The target is a UspA domain-containing protein from unclassified Gammaproteobacteria.

Target sequence: MTNYLVPIDLAEEEFSEKVVGTAVQMATGVEDAQIYLMTVIPGIPAGIDVRYAVRGEMHGSADYPLQEWKEEMSKRLGGFAAEHVPQSMRAGTVVRNGTVYREIVEVAKDLDIGQIVMGAHSPTLADFLLGPNSARVARHAGCTVTVVREK

Starting minibinder: SPEELHKKALKSLINEMEDFLKGKAAKGEITEEQLQDFLDIVEEYNKTGDEKEVKKKVTINFVKLIEASRGNKDVMSDLLLALFKFLAFFE

In silico complex, binder last:
């Protein structure tokens, strides 16, 4: 059984289609292939007091509605998976919050992923450079990492 | 240089966010005052080049926009994705 993890950026829908399509193509003809899609909600930067963003009306320790944000992203990710991953290999979706590359590596370990398929998108760098998160995932993952370029 | 490419990429991202919010304001999905708050942040950044300050102010601004949009899930979702793209740039 080969488990694939495909981290995607829901804000970059067209490129994410290419990344998922690559994973599907790789998994085609692989018996019992399973594809997980994931996305990561980046953490709010240290030193930002979101209570001022909401006029200080928040009571207790709640700074922002992370659970609601996770639920909304889960709906978006689920719809994306239904549209682009064949049902026979659609293992599930994962939404995490934290440091993007670290969450990807942790999920890959937890799900016993055999191969991570992810994009390297950087509009300001030459085509031959990896994006920061894809480079970090490649360094820290305990499994094969395939990097899909936009060109 | 890598520093010049990084600065250009940040400016491009901020311009993309500006265009995105202008579209939202044109549809009445955010107010003109809300759009102007963002434009003021961009103007300050253009004068100072202060990357830490623009990161902080844009993040706060978008959290306010998201909270104000809770009555319209499509608008809220669009704003969340824009904020996440912005935050991911700095990782």
């Amino acid at each position: 059984m080969t488990n694939y993890l495909v981290p995607i950026d829901l804000a970059e829908e067209e490129f994410s289609e290419k990344v998922v399509g690559t994973a599907v193509q790789m998994a085609t003809g692989v018996e019992d292939a399973q594809i997980y899609l994931m996305t990561v909600i980046p953490g709010i930067p240290a030193g930002i007091d979101v209570r001022y963003a909401v006029r200080g009306e928040m009571h207790g320790s709640a700074d922002y509605p992370l659970q609601e944000w996770k639920e909304e992203m889960s709906k978006r990710l689920g719809g994306f998976a239904a549209e682009h991953v064949p049902q026979s290999m659609r293992a599930g979706t994962v939404v995490r919050n934290g440091t993007v590359y670290r969450e990807i590596v942790e999920v890959a370990k937890d799900l016993d992923i055999g191969q991570i398929v992810m994009g390297a998108h950087s509009p300001t760098l030459a085509d031959f450079l990896l994006g920061p998160n894809s480079a970090r995932v490649a360094r820290h993952a305990g499994c094969t990492v395939t990097v899909v370029r936009e060109k | 240089s890598p520093e010049e490419l990084h600065k250009k990429a940040l400016k491009s991202l901020i311009n993309e966010m500006e265009d995105f919010l202008k579209g939202k304001a044109a549809k009445g999905e955010i107010t003109e005052e809300q759009l102007q708050d963002f434009l003021d942040i961009v103007e300050e950044y253009n004068k100072t080049g202060d990357e830490k300050e623009v990161k902080k102010k844009v993040t706060i601004n978008f959290v306010k926009l998201i909270e104000a949009s809770r009555g319209n899930k499509d608008v809220m979702s669009d704003l969340l994705l824009a904020l996440f793209k912005f935050l991911a740039f700095f990782e």

All structures here are computer models, and the binding effects estimated from them have not been tested in the laboratory.

What happens when the binder carries Lys85Ile?

Result: The mutation is predicted to be strongly deleterious. Lys85, in binder helix 4, forms a salt bridge with target Glu12, whereas the isoleucine candidate cannot be placed reliably on the target. A greasy, branched side chain may be ill suited beside this acidic residue. The starting design remains the incumbent.

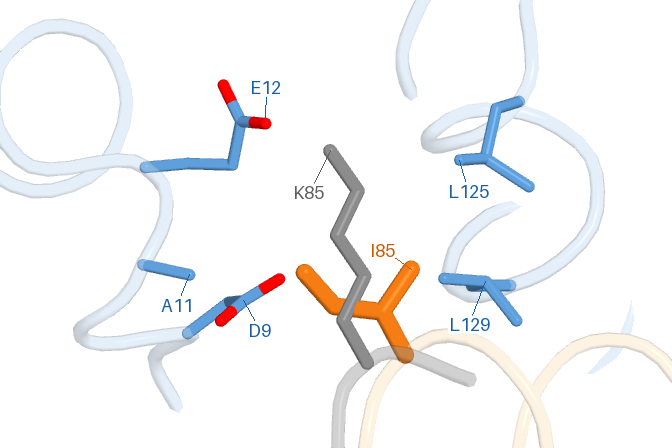
Lys85Ile near target Asp9, Glu12 and Leu129, with the old side chain gray, the new one orange and target residues blue. Throughout, dashed lines are the polar contacts of just the one model drawn; the description keeps to bonds found in a majority of the models.

How does the binder fare with Ala9Gly and Ile66Lys together?

Result: Predicted affinity is much lower, with no dependable binding arrangement, and neither mutation is kept. Ala9, in binder helix 1, has no steady target contact, while Ile66, in helix 3, rests on target Trp69. Glycine could loosen the helix and lysine could spoil a nonpolar contact, but their effects cannot be separated.

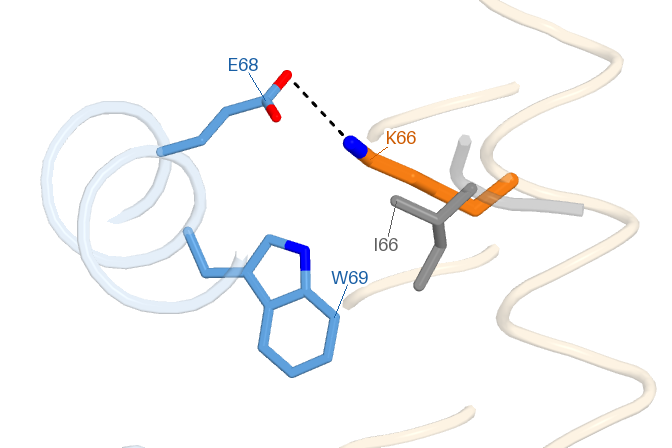
Ile66Lys beside target Glu68 and Trp69.

What do Leu81Asp and Glu91Gln do as a pair?

Result: The modelled interface improves, and this candidate becomes the incumbent. Leu81, in helix 4, lies against target Leu10, Ala11, Met73 and Arg76; aspartate keeps the Ala11 contact and forms a salt bridge with Arg76. At the binder's C-terminus, glutamine retains glutamate's hydrogen bond to the target Val100 backbone, adds one to the Gly98 backbone and touches Thr99, but gives up the backbone bond to Arg136.

Either mutation could be responsible. Binder Ala88 and Phe89 also gain contacts with target Leu129 and Phe128, respectively. Binder Lys85 loses its salt bridge, so that pairing alone may not explain the Lys85Ile outcome.

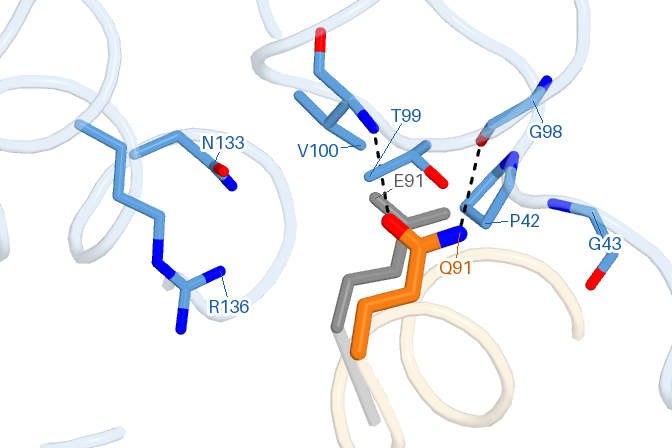
Glu91Gln among target Gly98, Thr99, Val100 and Arg136.

What is the effect of Ser77Asn?

Result: It is predicted to boost binding and is carried forward. Serine, in helix 4, hydrogen-bonds to target Arg76. Asparagine bonds to both Arg76 and Glu72 and nestles against them, probably because its longer amide side chain can both donate and accept hydrogen bonds. Elsewhere, binder Arg70 gains a hydrogen bond to target Tyr64.

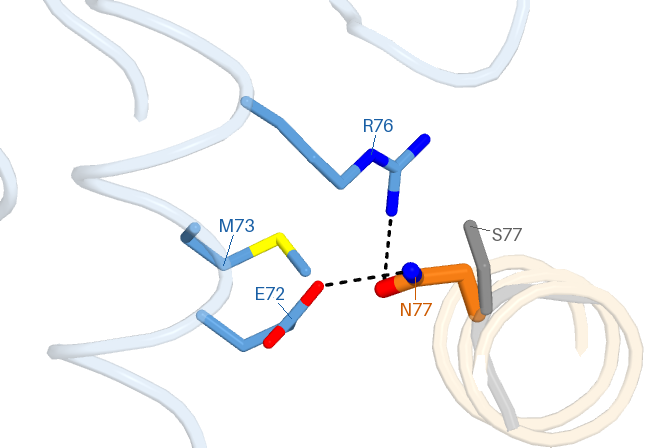
Ser77Asn beside target Glu72 and Arg76.

What follows from combining Leu87Phe with Gln91Phe?

Result: The predicted effect is strongly negative, so the incumbent stays. Leu87, in helix 4, sits on target Pro42 and Pro45, while its replacement meets Ile44. Phe91 lies on target Gly43 and Pro45 and lacks glutamine's backbone-binding amide. The binder shifts, and its Asn77 loses the bond to target Arg76. Added bulk and lost hydrogen bonds could both contribute.

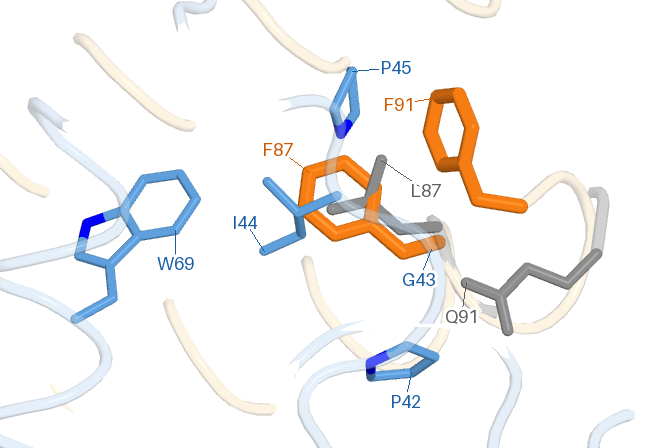
Leu87Phe and Gln91Phe near target Pro42, Gly43, Ile44 and Pro45, with the old binder overlaid on the new pose.

How does Arg70Lys affect the interface?

Result: The modelled interface deteriorates sharply, and arginine is retained. From the loop between binder helices 3 and 4, Arg70 forms a salt bridge with target Glu68 and a hydrogen bond with Tyr64. Lysine keeps only the salt bridge. Positive charge alone seems insufficient, and arginine's reach and broad guanidinium group may matter.

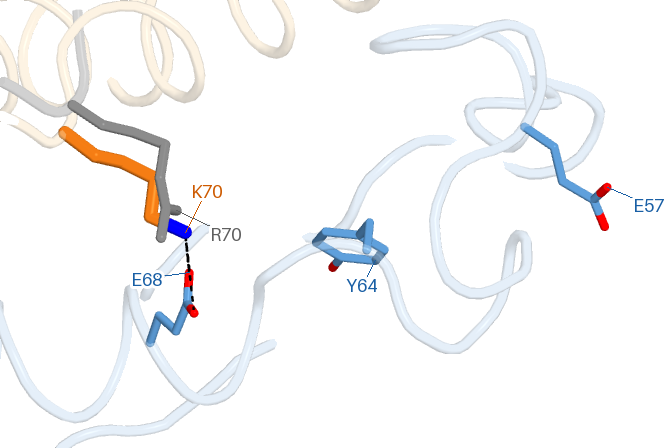
Arg70Lys near target Tyr64 and Glu68.

What comes of Glu67Val?

Result: Predicted affinity is far lower, leaving the incumbent in place. Glu67, in helix 3, touches target Val54 and sits near the like-charged Glu68. Valine removes that apparent repulsion and contacts Val54 and Glu57, but binder Arg70 loses target Tyr64, and binder Ala88 loses target Pro42 and Phe128. The local contacts do not explain so large a drop, though valine's poorer fit to helices might contribute.

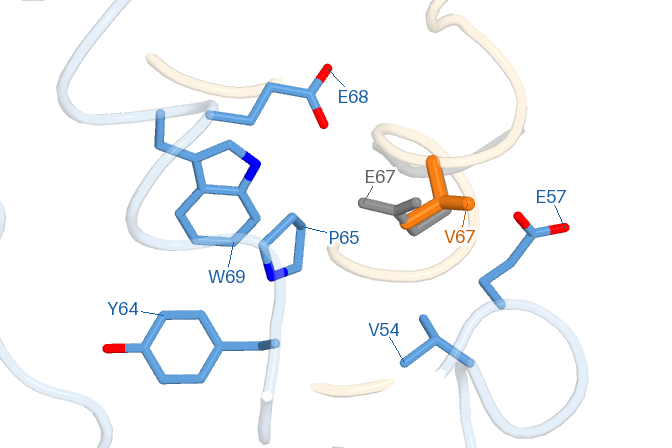
Glu67Val near target Val54, Glu57 and Glu68.

What does Asp81Asn change?

Result: It is predicted to diminish binding greatly and is discarded. Asparagine still touches target Ala11, but offers Arg76 a neutral hydrogen bond in place of a salt bridge. Since the two side chains are nearly the same size, the negative charge is probably what counts.

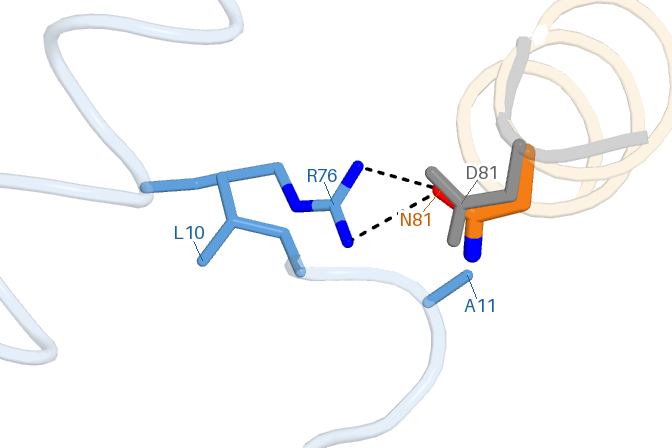
Asp81Asn beside target Leu10, Ala11 and Arg76.

How does the binder respond to Arg70Tyr?

Result: This mutation is predicted to be highly deleterious, and the incumbent stands. Tyrosine makes no lasting target contact, forfeiting arginine's links to target Glu68 and Tyr64. Together with the lysine candidate, this suggests that the position needs arginine's combination of charge and shape.

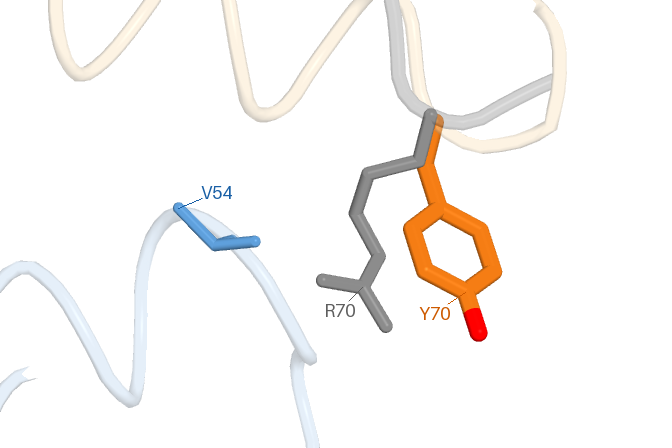
Arg70Tyr near target Val54, with the old binder overlaid on the new pose.

What happens with Ala88Met?

Result: The modelled interface deteriorates markedly, so alanine stays. Near the end of helix 4, Ala88 fits against target Pro42, Phe128 and Leu129. Methionine touches Pro42 and Val100 instead, the binder moves, and its Phe89 leaves target Phe128. The longer side chain probably cannot fit without displacing the helix.

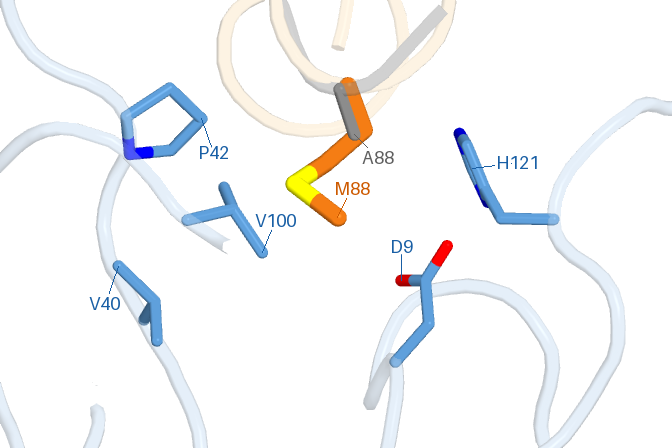
Ala88Met near target Pro42 and Val100, with the old binder overlaid on the new pose.

What is the outcome of Thr59Ile?

Result: The mutation is predicted to be beneficial and joins the incumbent. Threonine, in helix 3, contacts target Ile48, and isoleucine covers Pro45 as well. Trading a hydroxyl for more hydrocarbon plausibly suits this nonpolar loop. Binder Leu87 also gains target Ile44. The contacts of binder Arg70 with target Tyr64 and binder Ala88 with target Pro42 disappear, so neither seems indispensable.

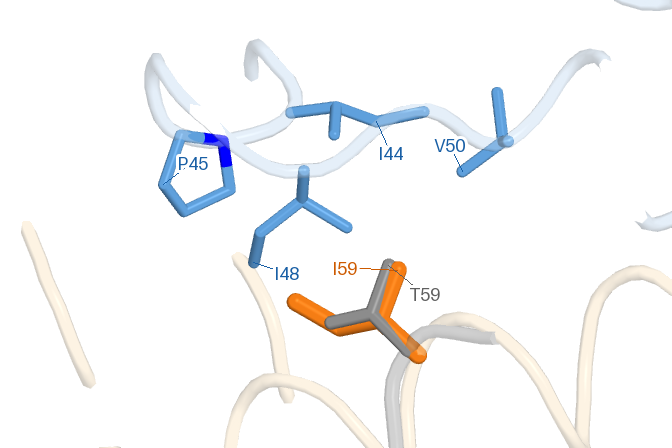
Thr59Ile beside target Pro45 and Ile48.

What does Met76Tyr do?

Result: It is predicted to be neutral and is not adopted. Both side chains, in binder helix 4, lean on target Glu72, and tyrosine adds a hydrogen bond to Glu68. Meanwhile, binder Ile66 loses contact with target Trp69, so gains and losses may cancel.

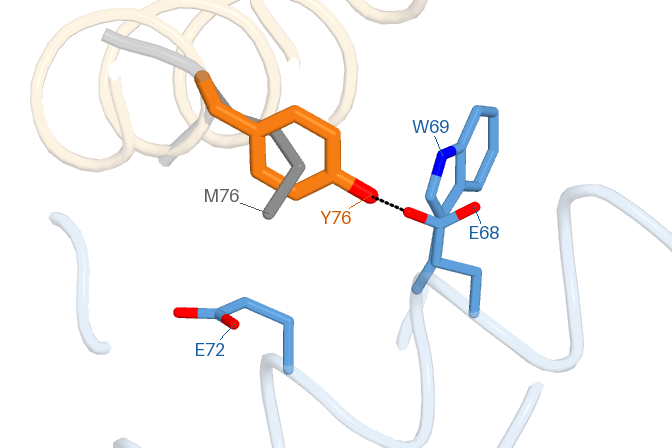
Met76Tyr near target Glu68, Trp69 and Glu72.

How does Leu87Phe fare by itself?

Result: The predicted effect is strongly negative, and the incumbent is unchanged. Leucine now rests on target Pro42 and Ile44, whereas phenylalanine yields no trustworthy model of the complex. A rigid ring probably fits this loop poorly, which may also have hurt the earlier pair.

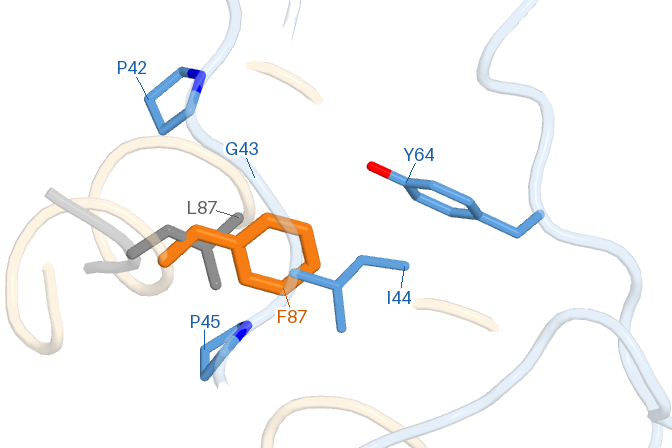
Leu87Phe beside target Pro42, Ile44 and Pro45.

What is the effect of Leu87Trp?

Result: Predicted affinity is much lower, and leucine is kept. Its fit against target Pro42 and Ile44 gives way to an uncertain placement of the whole binder, consistent with too little room for an aromatic side chain.

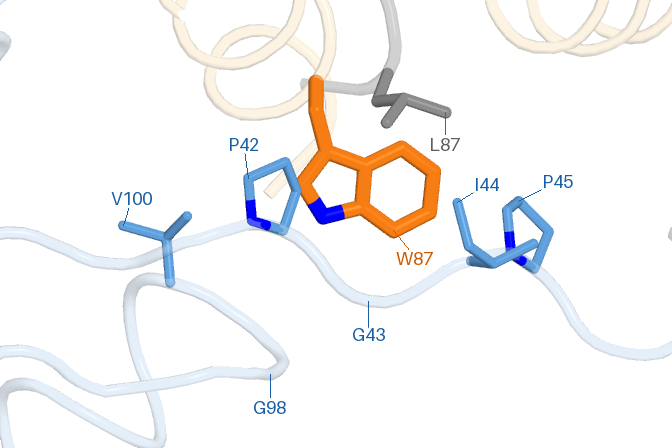
Leu87Trp beside target Pro42, Gly43 and Ile44.

What happens when Leu87Phe is paired with Gln91Ser?

Result: The pair is predicted to diminish binding severely and is dropped. Phe87 touches target Pro42, Ile44, Pro45 and Trp69, but the binder is displaced and its Asn77 no longer bonds to target Arg76. Ser91 only grazes target Pro42 and Val100, losing glutamine's hydrogen bonds. Wider contact at position 87 seems to come at the expense of the overall fit, although serine's share is unknown.

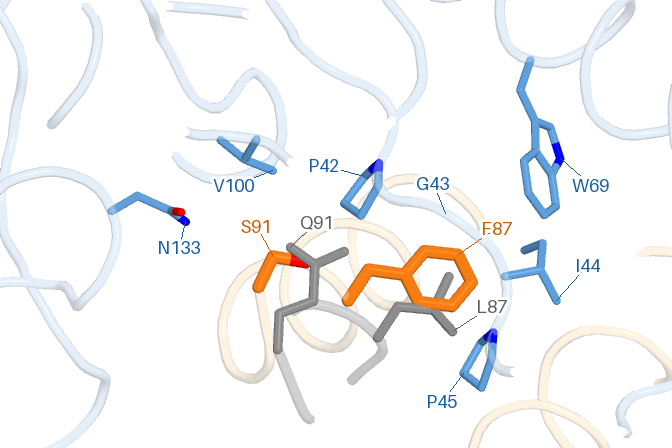
Leu87Phe and Gln91Ser near target Pro42, Ile44, Trp69 and Val100.

The best design overall carries Thr59Ile, Ser77Asn, Leu81Asp and Glu91Gln. Its interface is modelled with confidence, and its predicted affinity is far higher than that of the starting design.

Final sequence: SPEELHKKALKSLINEMEDFLKGKAAKGEITEEQLQDFLDIVEEYNKTGDEKEVKKKVIINFVKLIEASRGNKDVMNDLLDALFKFLAFFQ

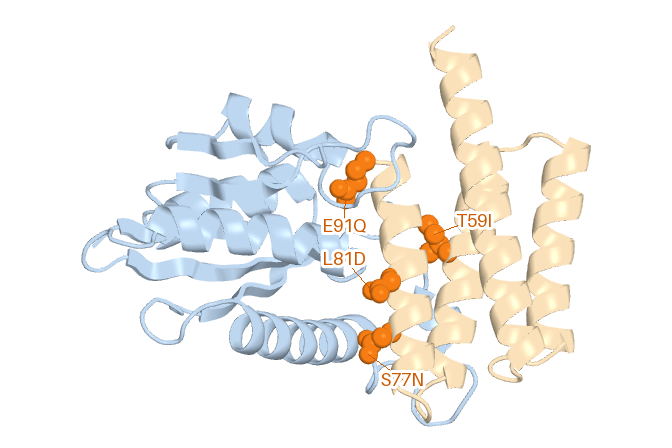
The final complex, with the target pale blue, the binder pale orange and side chains that differ from the start as orange spheres.

The predictions favor a close-fitting nonpolar core along binder helices 3 and 4. Binder Ile59 and Ile60 cover target Ile48, with Ile59 also reaching Pro45. Binder Val63, Ile66, Leu80, Leu83 and Phe84 gather around target Trp69, and Phe84 extends to Ile41, Pro42 and Met73. Size appears to matter near the end of helix 4, where leucine is preferred at binder position 87 and alanine at 88.

Around that core, the models favor specific polar partners: binder Asn77 for target Glu72 and Arg76, a negative Asp81 for target Arg76, and Arg70 for target Glu68. Binder Gln91 bonds to the target backbone at Gly98 and Val100, though its benefit is never tested alone. The predictions argue against aromatic rings at binder position 87, methionine at 88, neutral asparagine at 81, lysine or tyrosine at 70, and the branched hydrophobic replacements Glu67Val and Lys85Ile.